The target was an ATP-binding cassette domain-containing protein from Clostridium.

Target sequence: MSMYIDIENHLSSFNLKVNFEHHDGVLGFLGASGSGKSMSLKCISGLVTPSKGKIIINDKTFFDSEKKINLSPQKRKAGYLFQNYALFPNMNIIDNIEIGVSNLSEQVKKTLSKQYIERLGLVGLEKHYPWQLSGGQQQRVALARALITSPDILLLDEPFSALDQHLRNNLEKELMSILKDYNGNVIFVTHDIAEAYRVCDNIIVYENGVSLENREKKALFKRPKTLAEATLTGCKNISKAKKTGKYTIHAENWGHEYIVNNEVPDNIQYICIRAHDIEISENDNNINTFAYQIDNIVENPFEFTLYMKHKTNLNANLIEYKVEKKNMVFANYDTVFLTFPKDSLFYF

Starting binder: MLTIEDVYKAMGLTEEEVVEKLTEIVDVLLFALPEDADVEFIRKLADSLQEGEFPDPDDIDFDPEAVKPILPEGVEVKSLEDLLVVMVMYF

Folding the sequences together gives this model.
Amino acid sequence: MSMYIDIENHLSSFNLKVNFEHHDGVLGFLGASGSGKSMSLKCISGLVTPSKGKIIINDKTFFDSEKKINLSPQKRKAGYLFQNYALFPNMNIIDNIEIGVSNLSEQVKKTLSKQYIERLGLVGLEKHYPWQLSGGQQQRVALARALITSPDILLLDEPFSALDQHLRNNLEKELMSILKDYNGNVIFVTHDIAEAYRVCDNIIVYENGVSLENREKKALFKRPKTLAEATLTGCKNISKAKKTGKYTIHAENWGHEYIVNNEVPDNIQYICIRAHDIEISENDNNINTFAYQIDNIVENPFEFTLYMKHKTNLNANLIEYKVEKKNMVFANYDTVFLTFPKDSLFYF
Amino acid sequence: MLTIEDVYKAMGLTEEEVVEKLTEIVDVLLFALPEDADVEFIRKLADSLQEGEFPDPDDIDFDPEAVKPILPEGVEVKSLEDLLVVMVMYF
């Protein structure tokens, strides 16, 4: 399974630039609303024609502006799961599923639809209409409709965004189970970092219409390479930085020099640490340990978020520190020593 | 005779919300219909909608057979305006 996309699409208020390769596994697109994720799906599907470039799926050219190739959506053999499932409300389940193969003989059509109804747990619902279905049942009907044409690529456009929180976890598990048996390419679009982590194997972050590097999910979360990657994966402590030595970095917004494990590149711009990777120490004798005072405490159901003010540098940014309630030790709050572990600092 | 504007205002929708709704329906048609279906009308409709505006009837030759699969049995639409009204009201 392979995907190669290198396209540009120029609109009056928005420019899209997508360049990536992917082999095997579920590929996630992660980014804010309006960042270009859904437009990328529309370009791949043929619903929108890019201004220029190439789209190649499993060695089949969907689009090539130089060779004048632009396959229609029907010729791309793509399945598309729309954000709201987009079932036809005047059709029952069987009619919704069979519409894409309605040109086939009645015998073939019924054999295919029966197979998907059984595979997706829809037996007994065949004559129901979309408004009689749960969100999970609607999703399975939309998947059956997309899969019955035997697509080479499945495009999933924010499939959980309109659903109640209680329904999302079960529907994620159901979708992942169905995708496990699917042998084609899969792209999963979401704005939710937890969904992307659970469903996808690789993630591409989108920023202002530009696709960033294709990242294996664990590497993306452990060592972001850009400000967008750090921010979208939930890092709260980010400072402008300058190299001061082979293993030392001055954090301009934190007001200290930090020792790190790996050789520092000459052109670094930022140093970062996640709020729950910071540790409390009894004194300042440890490496990367500095004096702070509590500026504000925010209580959440299972953790505290502490906003820490530098003891002496009034211009330094607050440091966000998170700790589980069961691990919180309420001692003297005049001075708190925060340790920034070398293994937890990342920089780019 | 009802206009598309009369309908979506009665439903409490903005023009932008209606164009988005119509775009989704038309996009689904392009993927849901069989490979050999004549979708020329539907493709032109999709192209017009992606500009964020209602389609201009003068630019698109209305083809009622192209949308027949998604209409209830026995329902006929005779103009692009009627089709857009049906799509907004029922979908």

All structures and outcomes below were computed, and binding was never measured.

The first mutant changed the binder's A to R at position 32 and was predicted to be deleterious. A32, in helix 2, had rested against target F88 and formed a backbone hydrogen bond with target G100. The mutant could not be placed reliably, suggesting that a long, charged side chain fitted this close approach poorly.

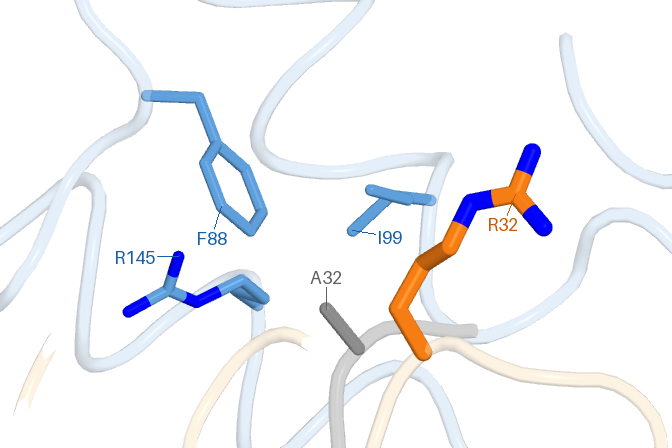
A to R at position 32 near target F88, I99 and R145, with the old side chain gray, the new one orange and target residues blue. Dashes in these pictures mark polar contacts in a single prediction; the text counts only contacts that most of the models share.

Predicted affinity fell with D to I at position 27. Binder D27 had lain against target L47 and F82, and the mutant had no dependable binding mode. Although those neighbours are nonpolar, the branched isoleucine may have been too bulky.

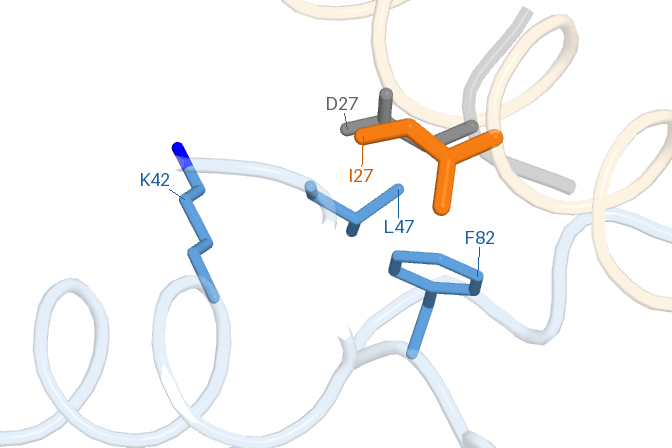
D to I at position 27, with target K42, L47 and F82.

Pairing P to I at position 72 with F to H at position 91 was predicted to be severely damaging. Both original residues had touched target N90, and binder F91 had also met target P89. Weaker packing on that loop was a plausible cause, but the modelled complex was too uncertain to tell.

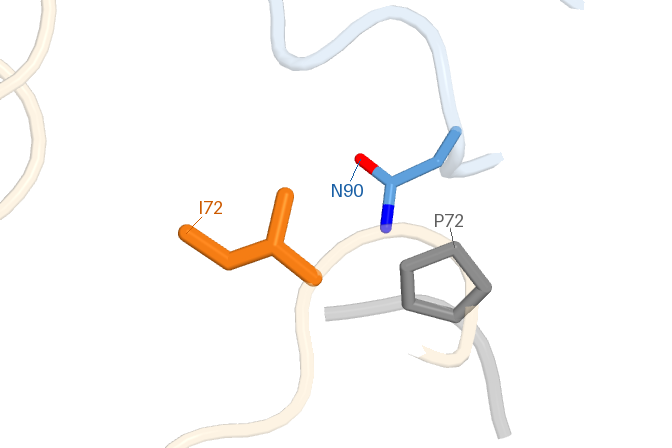
P to I at position 72, overlaid on the baseline pose beside target N90.

A mutant combining L to N at position 33, V to T at position 39, Q to W at position 50 and F to V at position 91 came out far behind in the prediction. Binder L33, Q50 and F91 had contacted target I99, V48 and P89 respectively, while binder V39 only grazed target Q74. No credible complex emerged, and no single substitution could be blamed.

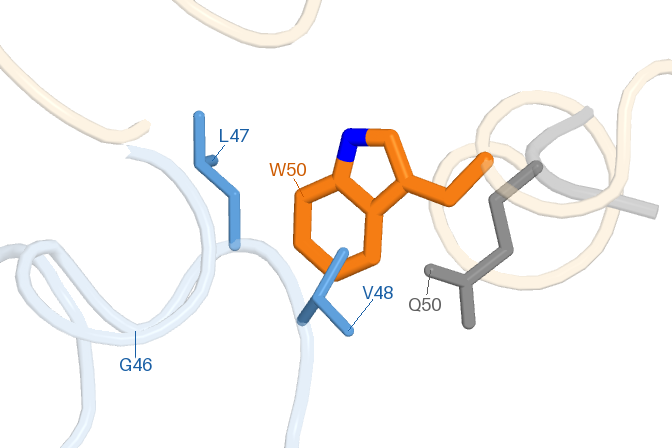
Q to W at position 50, overlaid on the baseline pose near target G46, L47 and V48.

On its own, F to V at position 31 was predicted to boost binding greatly, and this mutant became the baseline. The phenylalanine had reached target S45, L47, P73, A78 and Y80; valine kept L47 and Y80 and added F82. Binder L30 also met target P73, and binder L30 and A37 gained backbone hydrogen bonds to target Q74. Removing the rigid ring probably let the neighbouring backbone settle against the target.

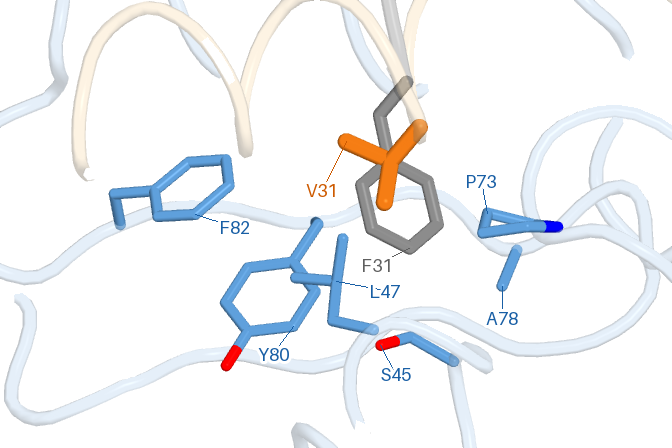
F to V at position 31, with target S45, L47, P73, A78, Y80 and F82.

Together, V to A at position 28 and I to Y at position 70 were predicted to be beneficial, and both were carried forward. Alanine preserved the contacts with target F82 and F88. Tyrosine still touched target M91 and kept the backbone hydrogen bond to target N90, but exchanged target F88 for I99. Either reduced crowding at 28 or the ring's longer reach at 70 could have helped.

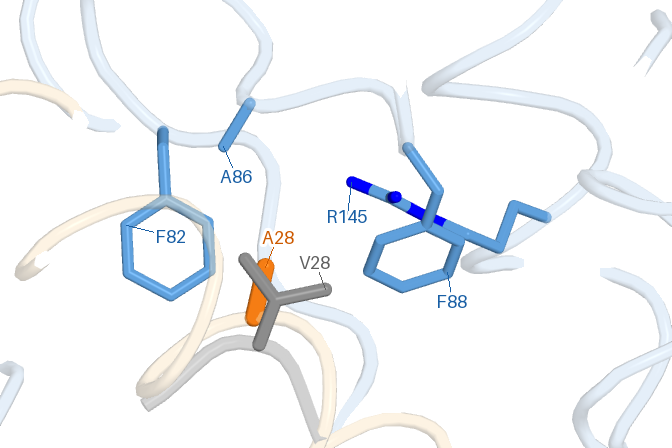
V to A at position 28, with target F82, A86, F88 and R145.

The next mutant carried V to R at position 19, I to M at position 25, S to N at position 48 and I to F at position 60, and its predicted affinity fell. Only position 25 had steady contacts, with methionine adding target F88 to P89. Binder Y70 lost target M91 and I99, and binder A32 lost target R145, so the cost may have been indirect.

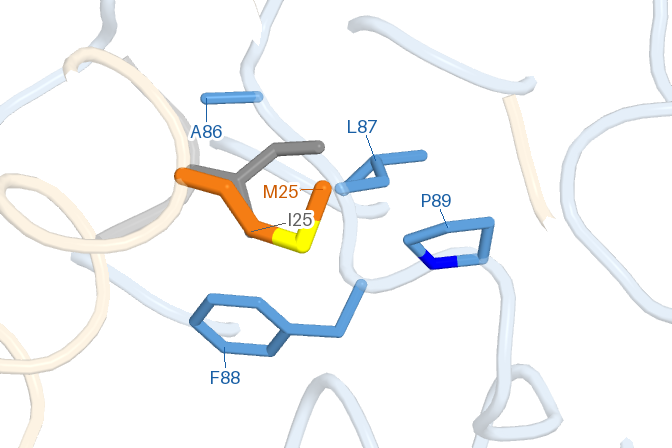
I to M at position 25, with target A86, L87, F88 and P89.

Changing L to M at position 29 and D to T at position 36 was predicted to be neutral, and the baseline stood. Methionine held target F88 but not I99, while threonine touched target N103 as aspartate had. New contacts from binder I25 and Y90 to target A86 and Y129 may have offset the loss.

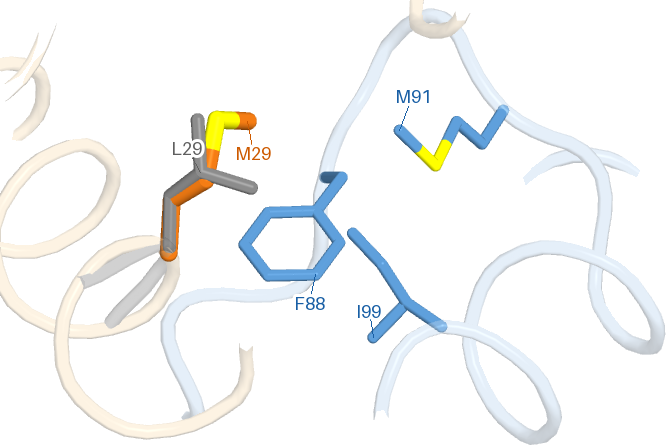
L to M at position 29, with target F88, M91 and I99.

The combination of I to K at position 25, A to L at position 28, L to W at position 29 and L to Q at position 71 was predicted to diminish binding sharply. Lysine gave up target P89, leucine at 28 traded target F82 for A86, and tryptophan lost target I99. Position 71 remained marginal. The enlarged helix face probably fitted less well around target F88.

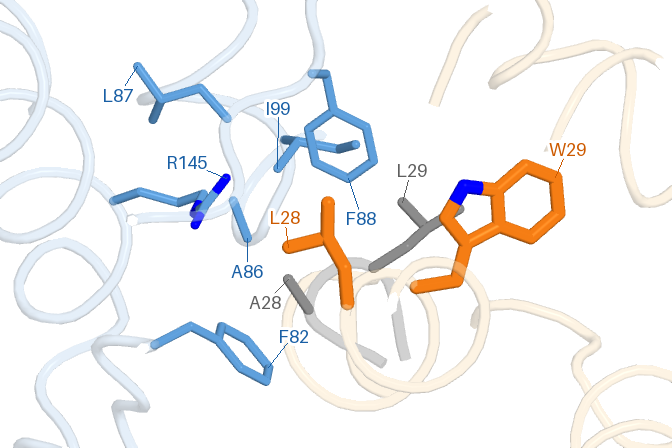
A to L at position 28 and L to W at position 29, with target F82, A86, F88 and I99.

With P to E at position 34, Y to N at position 70, P to S at position 72 and F to M at position 91, predicted affinity fell steeply. Binder P34 had lain against target G100 and N103, while the others had covered target P89, N90, M91 and I99. The mutant's placement was unreliable, perhaps because so much nonpolar ring surface was removed at once.

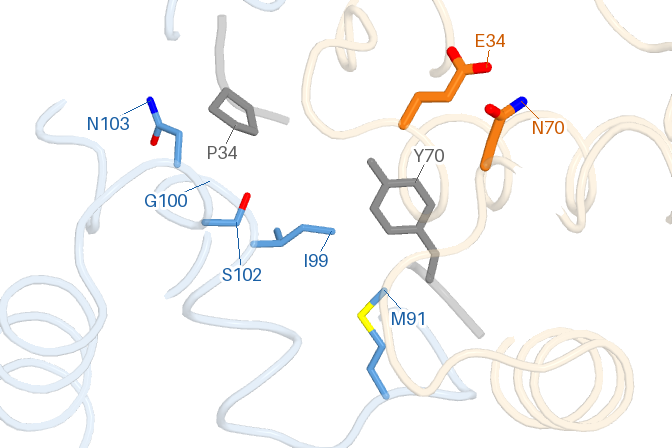
P to E at position 34 and Y to N at position 70, overlaid on the baseline pose near target M91, I99, G100 and N103.

Substituting L to Q at position 33 and M to W at position 87 was predicted to be strongly deleterious. Binder L33 had nestled against target I99, which glutamine only brushed, and tryptophan made little contact. The hydrogen bond from binder L30 to target Q74 also vanished, as did the contact of binder D36 with target N103. The leucine may have helped seat its loop.

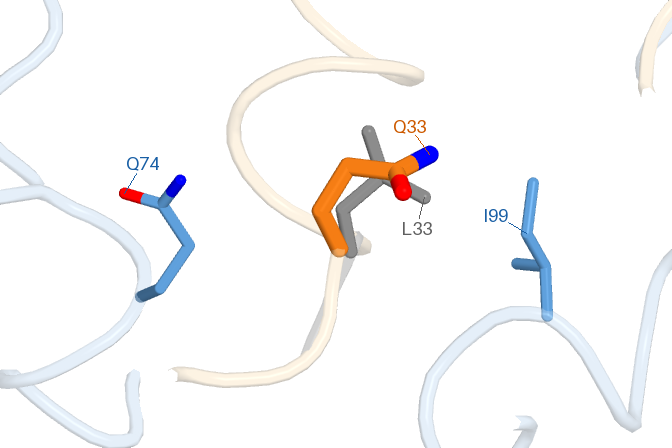
L to Q at position 33, with target Q74 and I99.

A mutant with A to G at position 28, D to L at position 36, Q to K at position 50 and F to W at position 91 was predicted to be highly damaging. Binder A28 had contacted target F82 and F88, and binder D36 and F91 had met target N103 and P89. Glycine may have loosened helix 2, but without a trustworthy complex the cause remained open.

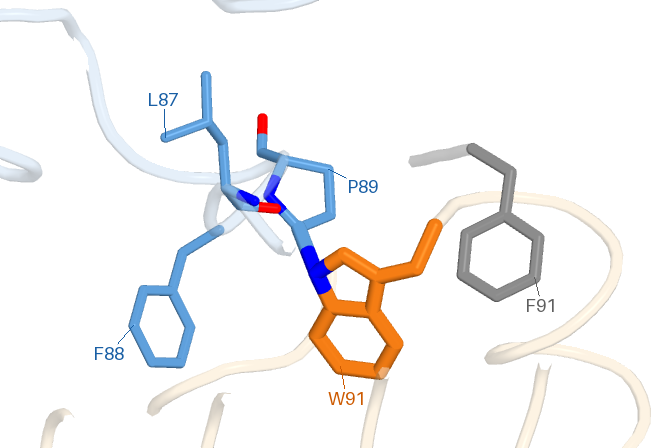
F to W at position 91, with target L87, F88 and P89.

Combining T to S at position 23, E to D at position 24, D to G at position 27 and V to M at position 31 came out ahead in the prediction and set a new baseline. The binder shifted on the target. Its S23 gained a hydrogen bond to target K42, and its D24 formed a salt bridge with that lysine while hydrogen bonding to target N84, despite lying near the like-charged target D157. Glycine largely withdrew from target L47 and F82, whereas methionine engaged both, along with Y80. The new polar contacts and a flexible nonpolar chain at 31 may each have contributed.

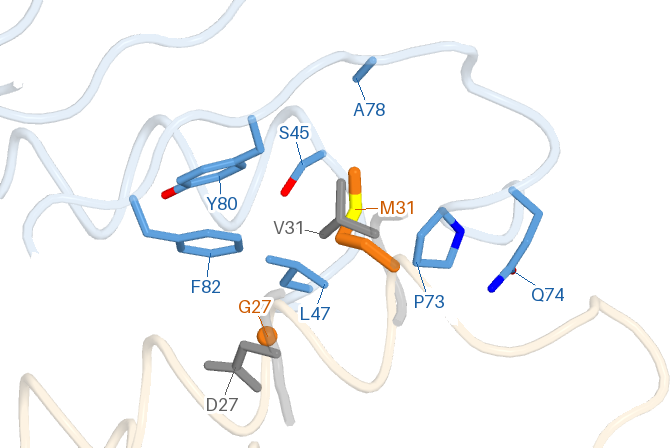
V to M at position 31 and D to G at position 27, with target L47, P73, Y80 and F82.

The single substitution Q to D at position 50 was predicted to be tolerated, without a gain, and was not kept. Aspartate retained the contact with target V48 and formed a salt bridge with target K42, but binder D24 lost its own bridge to that lysine. One ion pair apparently just replaced another.

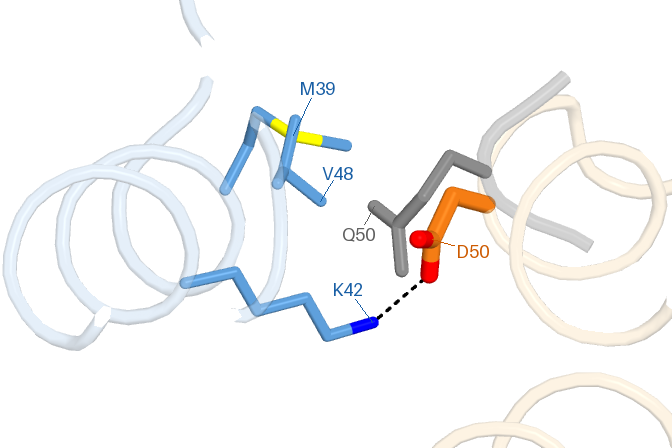
Q to D at position 50, with target M39, K42 and V48.

Taken together, D to E at position 24, I to A at position 25, A to V at position 28 and F to L at position 91 were predicted to diminish binding greatly. Glutamate still bonded to target N84, but the links from binder positions 23 and 24 to target K42 disappeared. Leucine lost the phenylalanine's hold on target F88 and P89, and position 25 stayed peripheral. Valine's added contacts with target F88 and R145 evidently did not compensate.

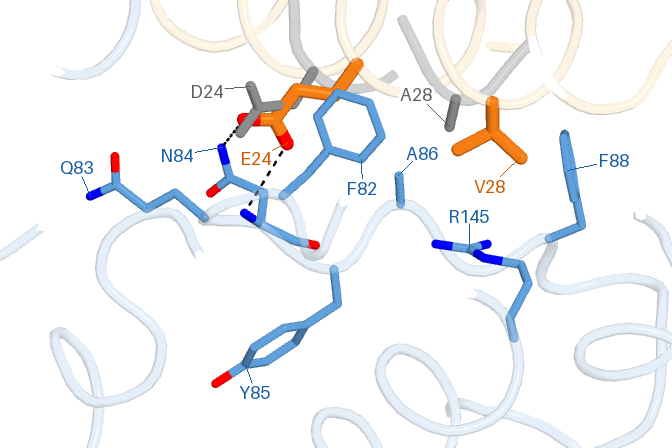
D to E at position 24 and A to V at position 28, with target F82, N84, F88 and R145.

By itself, A to R at position 28 was predicted to be severely deleterious. The alanine had sat against target F82, and no reliable arrangement was found with arginine. Crowding was a likely reason, possibly compounded by repulsion from target R145.

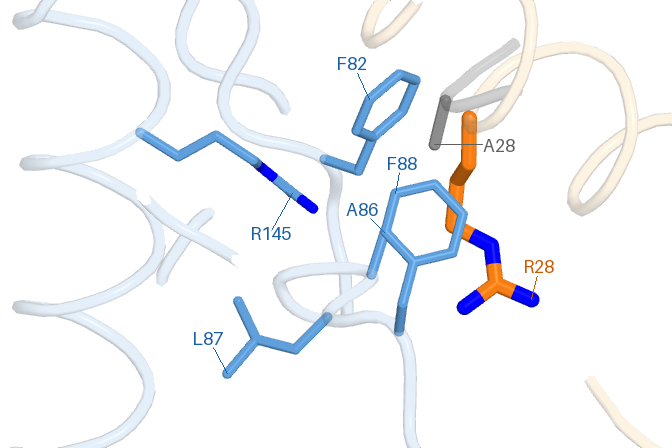
A to R at position 28, with target F82, A86, F88 and R145.

A mutant bearing A to F at position 28, M to S at position 31, E to V at position 35 and Y to I at position 70 came out far behind in the prediction. Binder A28 and M31 had shared target F82, binder E35 had paired with target K75, and binder Y70 had covered target F88, M91 and I99. The new complex was uncertain; extra bulk at 28, reduced nonpolar packing and the missing charge were all possible causes.

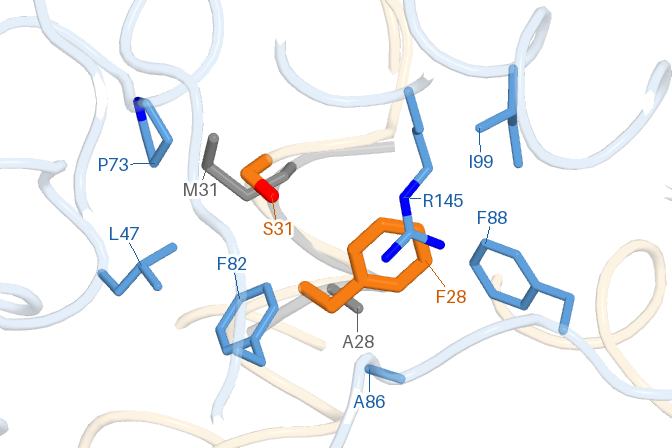
A to F at position 28 and M to S at position 31, with target L47, F82, F88 and R145.

The best design overall differed from the start by S23, D24, G27, A28, M31 and Y70. It came out far ahead of the starting binder in the prediction, with a confidently modelled interface.

Final binder: MLTIEDVYKAMGLTEEEVVEKLSDIVGALLMALPEDADVEFIRKLADSLQEGEFPDPDDIDFDPEAVKPYLPEGVEVKSLEDLLVVMVMYF

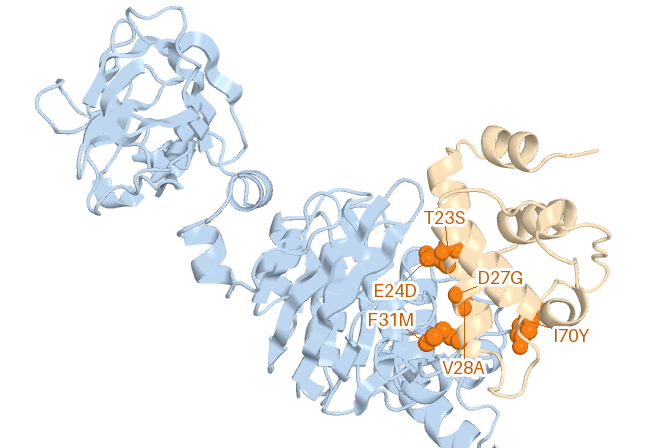
The final complex, with the target pale blue, the binder pale orange and side chains that differ from the start as orange spheres.

The predictions favored a binder whose helix 2 lay over target L47, Y80, F82 and F88 without excess bulk. The clearest lesson was at binder position 31, where valine far outperformed phenylalanine; methionine, also nonpolar and ring-free, served well alongside glycine at 27. Alanine suited positions 28 and 32. Evidence from combined substitutions supported short polar residues at binder 23 and 24, serine and aspartate, facing target K42 and N84. It also supported leucine at binder 33 and the aromatic binder Y70 and F91 against the target loop from F88 to M91.

The predictions disfavored arginine at binder 28 or 32 and isoleucine at 27, each tested alone, and an extra acid near target K42 brought no gain. Every mutant that replaced binder A28 or F91 fared much worse, although F91 was only ever changed together with other residues.